The starting design was a helical minibinder of 93 residues, set against a HicB-like antitoxin domain-containing protein from a marine sediment metagenome.

Target sequence: MEIQTLSWAVYQDETTDGGTCFVCKDLDLDGCMGQGQTSEEAVADWVGARAEFLASMREDGISVSGYIDI

Starting design: SKRMQQIIFITLIIQALQAGDIENAHIVVRAMLKYGLDKEALKQVVRELPELVQMLLDALESPETQSKASEEEREAFNELTEYVKKVVEEVNN

The binder's first helix lay across a largely nonpolar target surface, from helical residues A44 to A51 over to L6 and the C-terminal loop. Its second helix covered the target's strand residue W8 and the helical stretch around E40, and its fourth reached the target's M1 and I3. All structures and binding changes described here were computed, and none was observed in an experiment. Each trial modified the best design so far, the incumbent.

## Trial 1: position 9

The first replacement was F to Y at position 9, in the binder's first helix, where F9 rested on the target's A44 and V47. Variant and incumbent were predicted to bind about equally. Y9 kept V47 but lost A44, while binder M4 picked up the target's I68. The added hydroxyl apparently offered nothing, and F9 stayed.

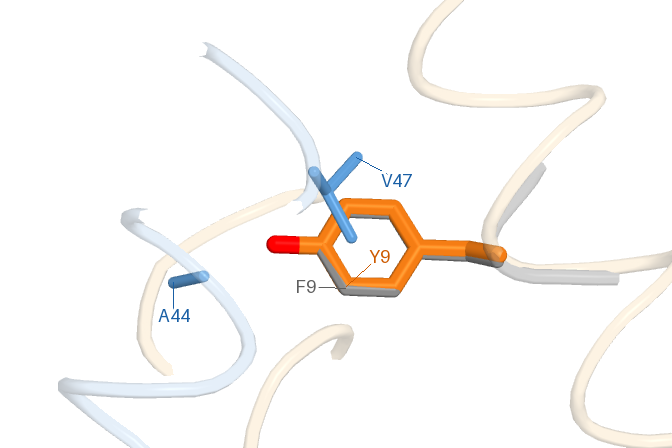
F to Y at position 9 beside A44 and V47, with the old side chain gray, the new one orange and target residues blue. These views use one predicted model apiece and draw its polar contacts as dashes; a bond that most other predictions lack is treated as absent in the text.

## Trial 2: positions 15 and 30

This trial combined Q to N at position 15 with R to M at position 30. Q15, in the first helix, touched the target's T5 and L6 and hydrogen-bonded to the L6 backbone. R30, in the second, formed a salt bridge with target E40.

This variant was expected, from the computation, to bind more tightly than the incumbent, and both replacements were carried forward. N15 hydrogen-bonded to the backbone of both Q4 and L6, while M30 lay against E40 without a salt bridge. The shorter amide may have matched the exposed backbone better, although neither replacement was tested alone.

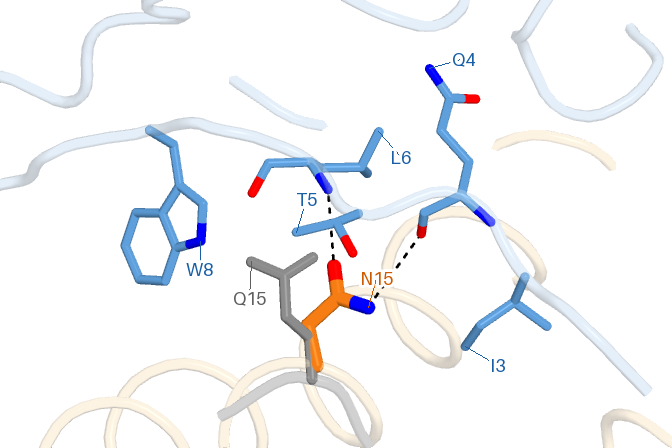
Q to N at position 15, with target residues I3 to L6 and W8.

## Trial 3: positions 30 and 55

The replacements were M to F at position 30, next to the target's E40, and M to S at position 55, where the fourth helix covered the target's M1 and I3. The pair was predicted to be strongly unfavorable to binding. F30 still met E40, but S55 only grazed I3. Lost nonpolar cover over the target's N-terminus was a plausible cause, though the rigid ring at 30 may have contributed.

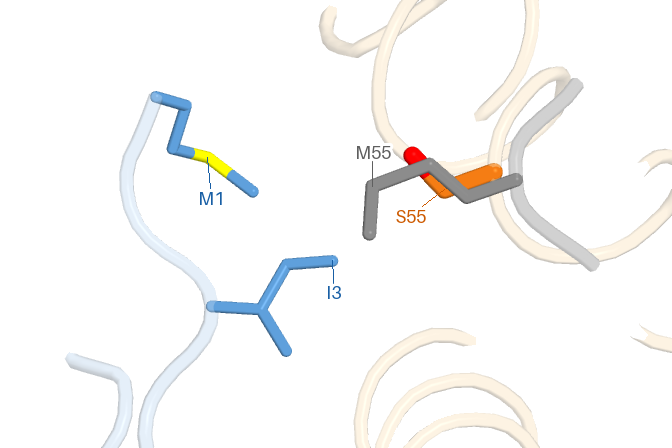
M to S at position 55, with the target's M1 and I3.

## Trial 4: positions 15, 27 and 30

This variant carried N to I at position 15, I to Y at position 27 and M to Y at position 30. N15 had bonded to the target's backbone, while I27 and M30 touched its S39 and E40. As modelled, the variant was likely to bind far less avidly than the incumbent. No reliable pose emerged. Isoleucine cannot make side-chain hydrogen bonds, and the tyrosines may have crowded the second helix's face, but these effects could not be separated.

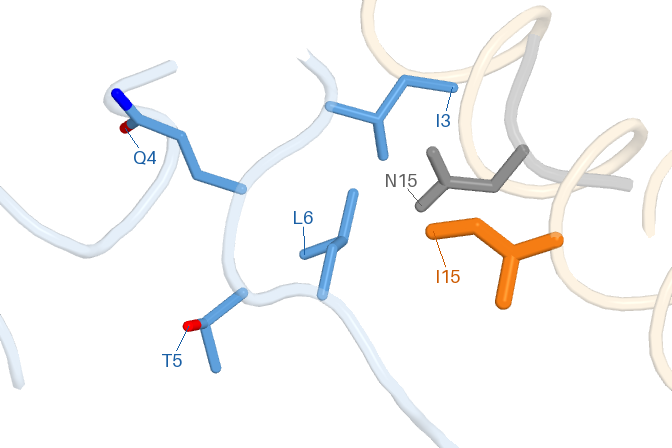
N to I at position 15, with target residues I3 to L6.

## Trial 5: position 12

The single replacement was L to A at position 12, in the first helix, where L12 met the target's L6, W8 and W46. Against the incumbent, the variant was predicted to bind more tightly, and it took over. A12 retained both tryptophans while giving up L6. Binder A16 gained target W8 and binder V28 gained target V43, though T11 and N24 each lost a partner. The smaller side chain probably let the helices settle more comfortably around the bulky rings.

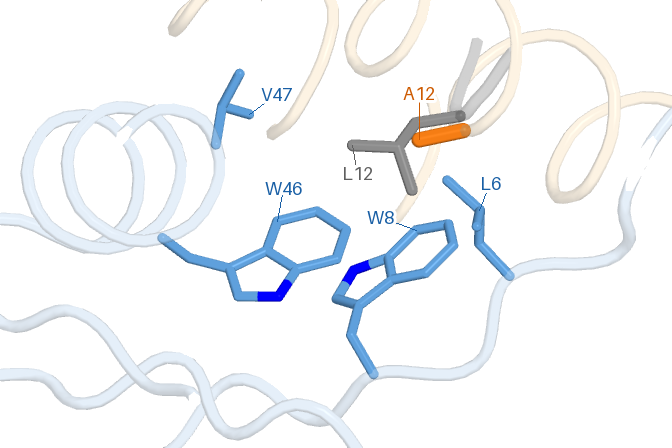
L to A at position 12, among the target's L6, W8, W46 and V47.

## Trial 6: position 51

Next came E to D at position 51, a fourth-helix residue lying against the target's M1. The variant was expected to bind about as tightly as the incumbent. D51 kept the same contact and charge, suggesting that length mattered little here. The replacement was not adopted.

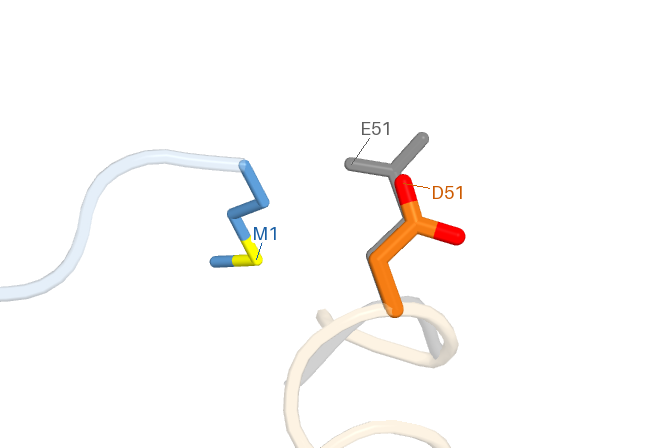
E to D at position 51, beside the target's M1.

## Trial 7: positions 5 and 51

Here Q to E at position 5 accompanied E to D at position 51. Q5, in the first helix, lay over the target's V47 and G48, and E51 touched its M1. In the model, the pair seemed inconsequential for binding. Both new residues kept their predecessors' contacts, as might be expected of similar shapes, and the incumbent stood.

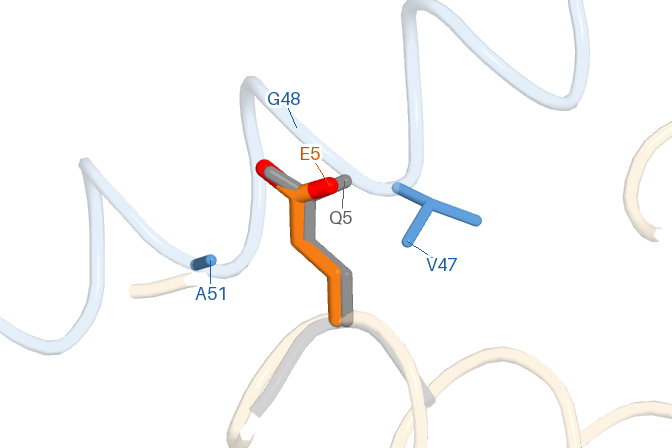
Q to E at position 5, near the target's V47, G48 and A51.

## Trial 8: positions 9, 15 and 31

The replacements were F to L at position 9, N to S at position 15 and A to H at position 31. On the target, F9 covered A44 and V47, N15 bonded to the L6 backbone, and A31 of the second helix nestled against E40, V43 and A44. Predicted binding fell far below the incumbent's, and the complex could not be modelled with confidence. Histidine may have been too large for its site, serine too short to reach the backbone, or leucine a poor substitute for the ring.

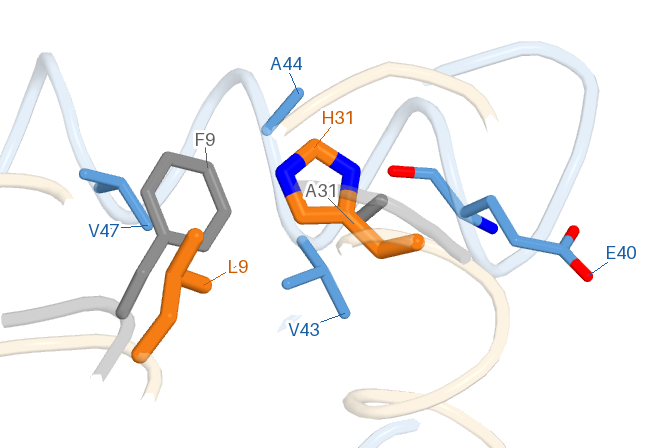
A to H at position 31 and F to L at position 9, with the target's E40, V43, A44 and V47.

## Trial 9: positions 7, 12 and 35

This trial joined I to L at position 7, A to Y at position 12 and Y to N at position 35. I7 brushed the target's Y67, A12 faced its W8 and W46, and Y35, in the second helix, spread over its E40, E41 and A44. The variant was predicted to bind much more weakly, with no dependable pose. Tyrosine probably overfilled a site where alanine had outperformed leucine, though removing the broad ring at 35 could also have hurt.

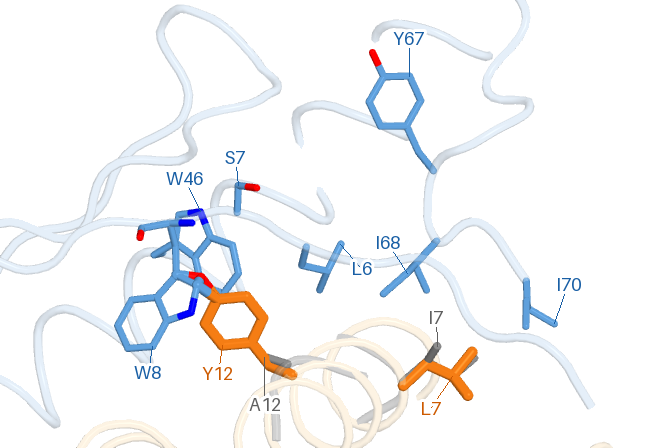
A to Y at position 12 and I to L at position 7, with target residues including W8, W46 and Y67.

## Trial 10: position 9

F to Y at position 9 was tried again, now alongside N15, M30 and A12, with F9 still on the target's A44 and V47. The expected binding was much like the incumbent's. Y9 again held only V47, and binder I8 gained target W46. Either ring seemed to serve, and F9 remained.

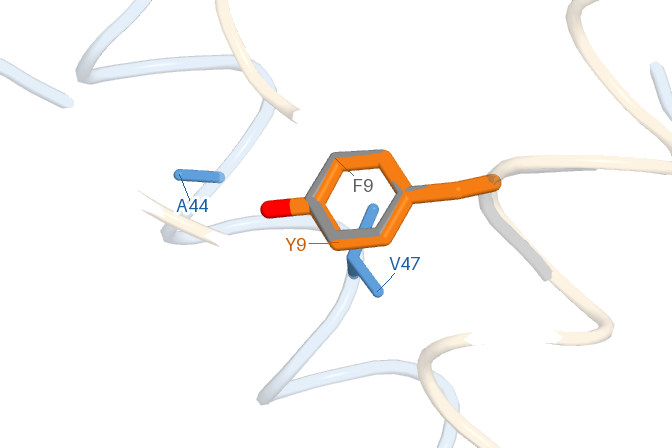
F to Y at position 9, with the target's A44 and V47.

## Trial 11: position 52

The replacement was L to V at position 52, where the fourth helix touched the target's M1 and I3. It appeared to make little difference to computed binding and was not kept. V52 only skimmed I3, while binder I8 gained target W46. The leucine's contacts were probably peripheral.

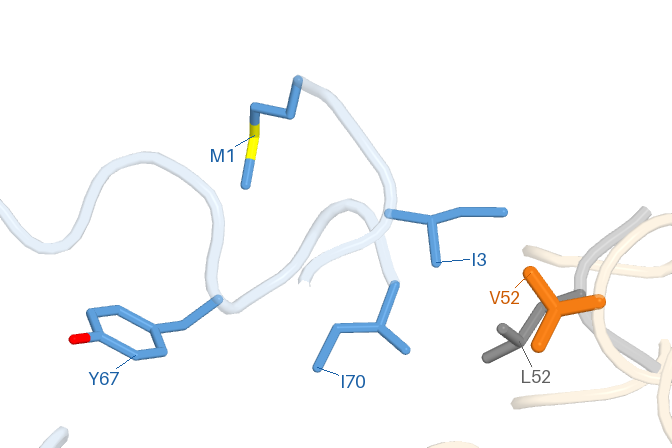
L to V at position 52, with the target's M1, I3, Y67 and I70.

## Trial 12: positions 4 and 49

This variant paired M to N at position 4 with L to H at position 49. M4, early in the first helix, touched the target's A51 and I68, and L49, in a loop, touched its Y67 and I70. As modelled, the variant was likely to bind about as well as the incumbent, which stayed. N4 made only glancing contact and H49 none that persisted, so these nonpolar contacts near the target's C-terminus seemed dispensable.

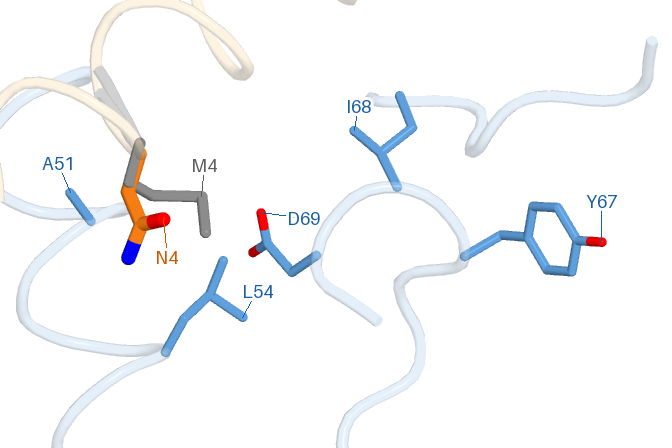
M to N at position 4, near the target's A51, I68 and D69.

## Trial 13: position 31

The lone replacement was A to F at position 31, where the methyl group sat against the target's E40, V43 and A44. Compared with the incumbent, the variant was predicted to bind far more weakly. It had no convincing pose. The helices most likely approached too closely here to admit a ring, which also fitted the earlier result with histidine.

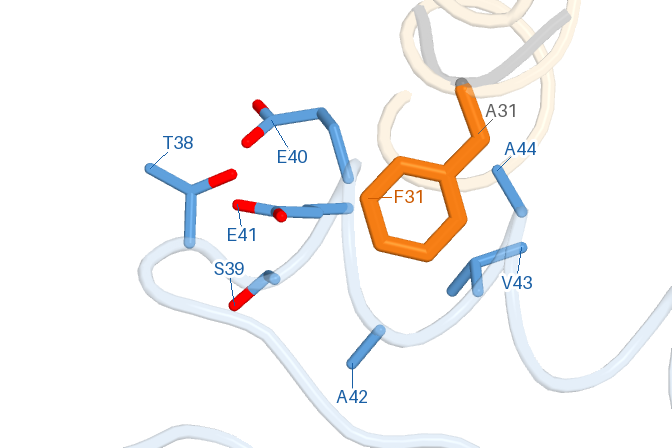
A to F at position 31, laid onto the earlier design's pose, with target residues T38 to A44.

## Trial 14: positions 5, 12 and 24

The replacements were Q to L at position 5, A to T at position 12 and N to F at position 24. Q5 lay on the target's V47 and G48, A12 met its W8 and W46, and N24, in the second helix, grazed W8. The variant was expected to bind much more weakly than the incumbent.

L5 kept only V47 and T12 only W8, while F24 reached the target's W8 and V10. Binder N15 lost its hydrogen bond to L6, and V28 lost W8. Added bulk around that tryptophan may have shifted the binder, though no single replacement could be blamed.

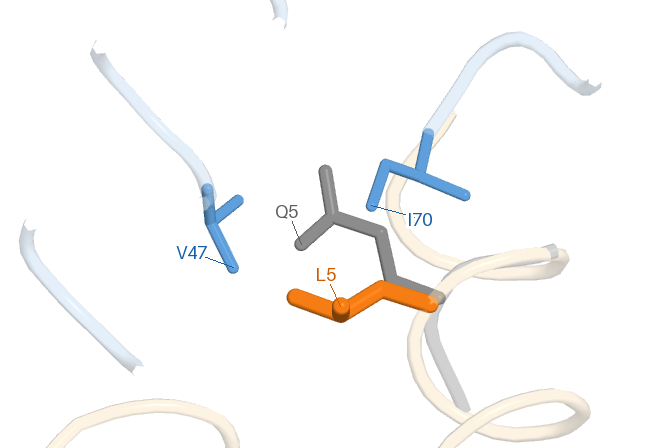
Q to L at position 5, with the old binder laid onto the new pose and the target's V47 and I70.

## Trial 15: positions 16 and 52

This trial combined A to N at position 16, a first-helix residue on the target's W8, with L to G at position 52, on its M1 and I3. The pair seemed neutral for predicted binding and was set aside. Both new residues made only faint contact. Binder A12 lost W8, but N24 regained it and I8 reached target W46, perhaps in compensation. Position 52 again looked undemanding.

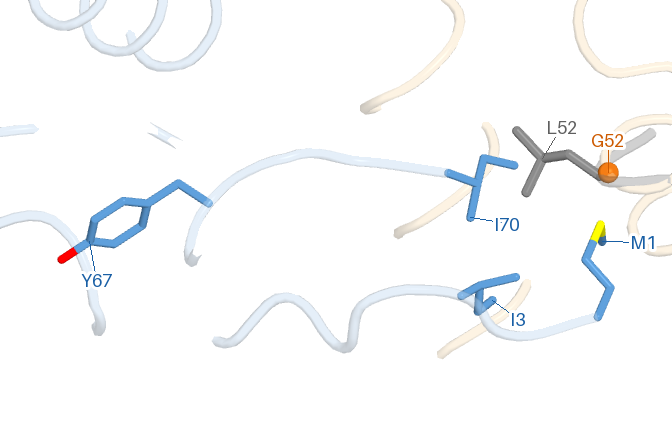
L to G at position 52, with the target's M1, I3, Y67 and I70.

## Trial 16: positions 5, 16 and 51

The variant carried Q to E at position 5, A to T at position 16 and E to D at position 51. The old residues touched the target's V47 and G48, its W8, and its M1, respectively. The variant was predicted to bind more avidly than the incumbent, and all three replacements were carried forward.

E5 and D51 kept their contacts, while T16 only brushed W8. Binder K34 formed a salt bridge with target E40 as M30 drew away, I8 gained W46, and N24 met W8 as A12 left it. Since the other two replacements had been neutral together in trial 7, threonine appeared to make the difference, at least in their company. Its own slight contact did not explain the gain.

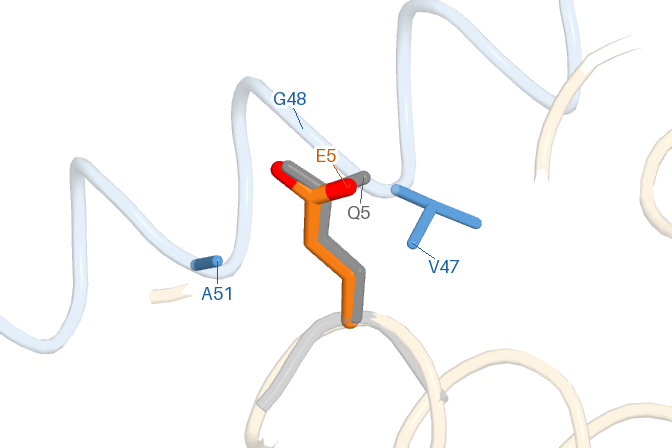
Q to E at position 5, with the target's V47, G48 and A51.

## Trial 17: positions 15 and 28

The replacements were N to F at position 15 and V to D at position 28. N15 bonded to the target's backbone at Q4 and L6, and V28, in the second helix, sat against its W8 and V43. The variant was predicted to bind far more weakly than the incumbent, and no trustworthy pose was found. Removing the hydrogen-bonding amide or pressing a charge against nonpolar side chains could each have been responsible.

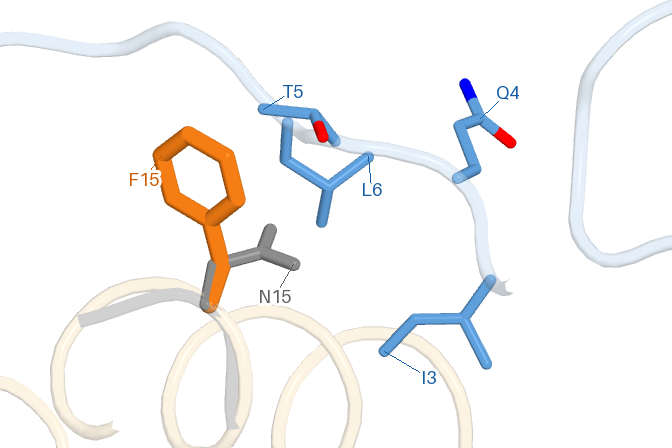
N to F at position 15, laid onto the earlier design's pose, with target residues I3 to L6.

## The resulting design

The best design was the variant from trial 16: SKRMEQIIFITAIINTLQAGDIENAHIVVMAMLKYGLDKEALKQVVRELPDLVQMLLDALESPETQSKASEEEREAFNELTEYVKKVVEEVNN

It differed from the start by E5, A12, N15, T16, M30 and D51. Its interface was modelled with confidence, and its predicted binding was far better than the starting design's.

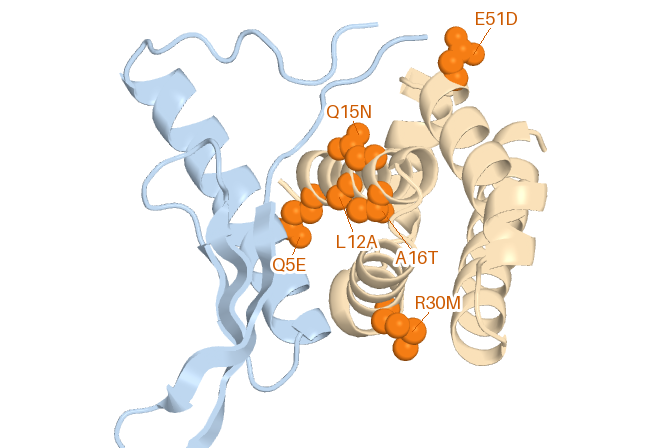
The final complex, with the target pale blue, the binder pale orange and side chains that differ from the start as orange spheres.

## What the target favored

The predictions favored a close nonpolar fit, with polar anchors at either side. Binder I8 and an aromatic residue at 9 covered the target's helix around V47, while I27, V28 and Y35 covered the surface from W8 to A44. Asparagine at 15 bonded to the target's N-terminal backbone, and K34 paired with its E40. M55 covered the target's M1 and I3, and threonine was favored at 16 alongside E5 and D51. Positions 4, 49 and 52 tolerated loss of contact.

The clearest preferences were for small side chains: alanine over leucine at 12, and alanine over phenylalanine at 31. The predictions argued against bulk at either site. More tentatively, since these changes came only in combinations, they also argued against giving up the amide at 15, placing a charge at 28, putting a ring at 30, or shortening the side chains at 35 and 55.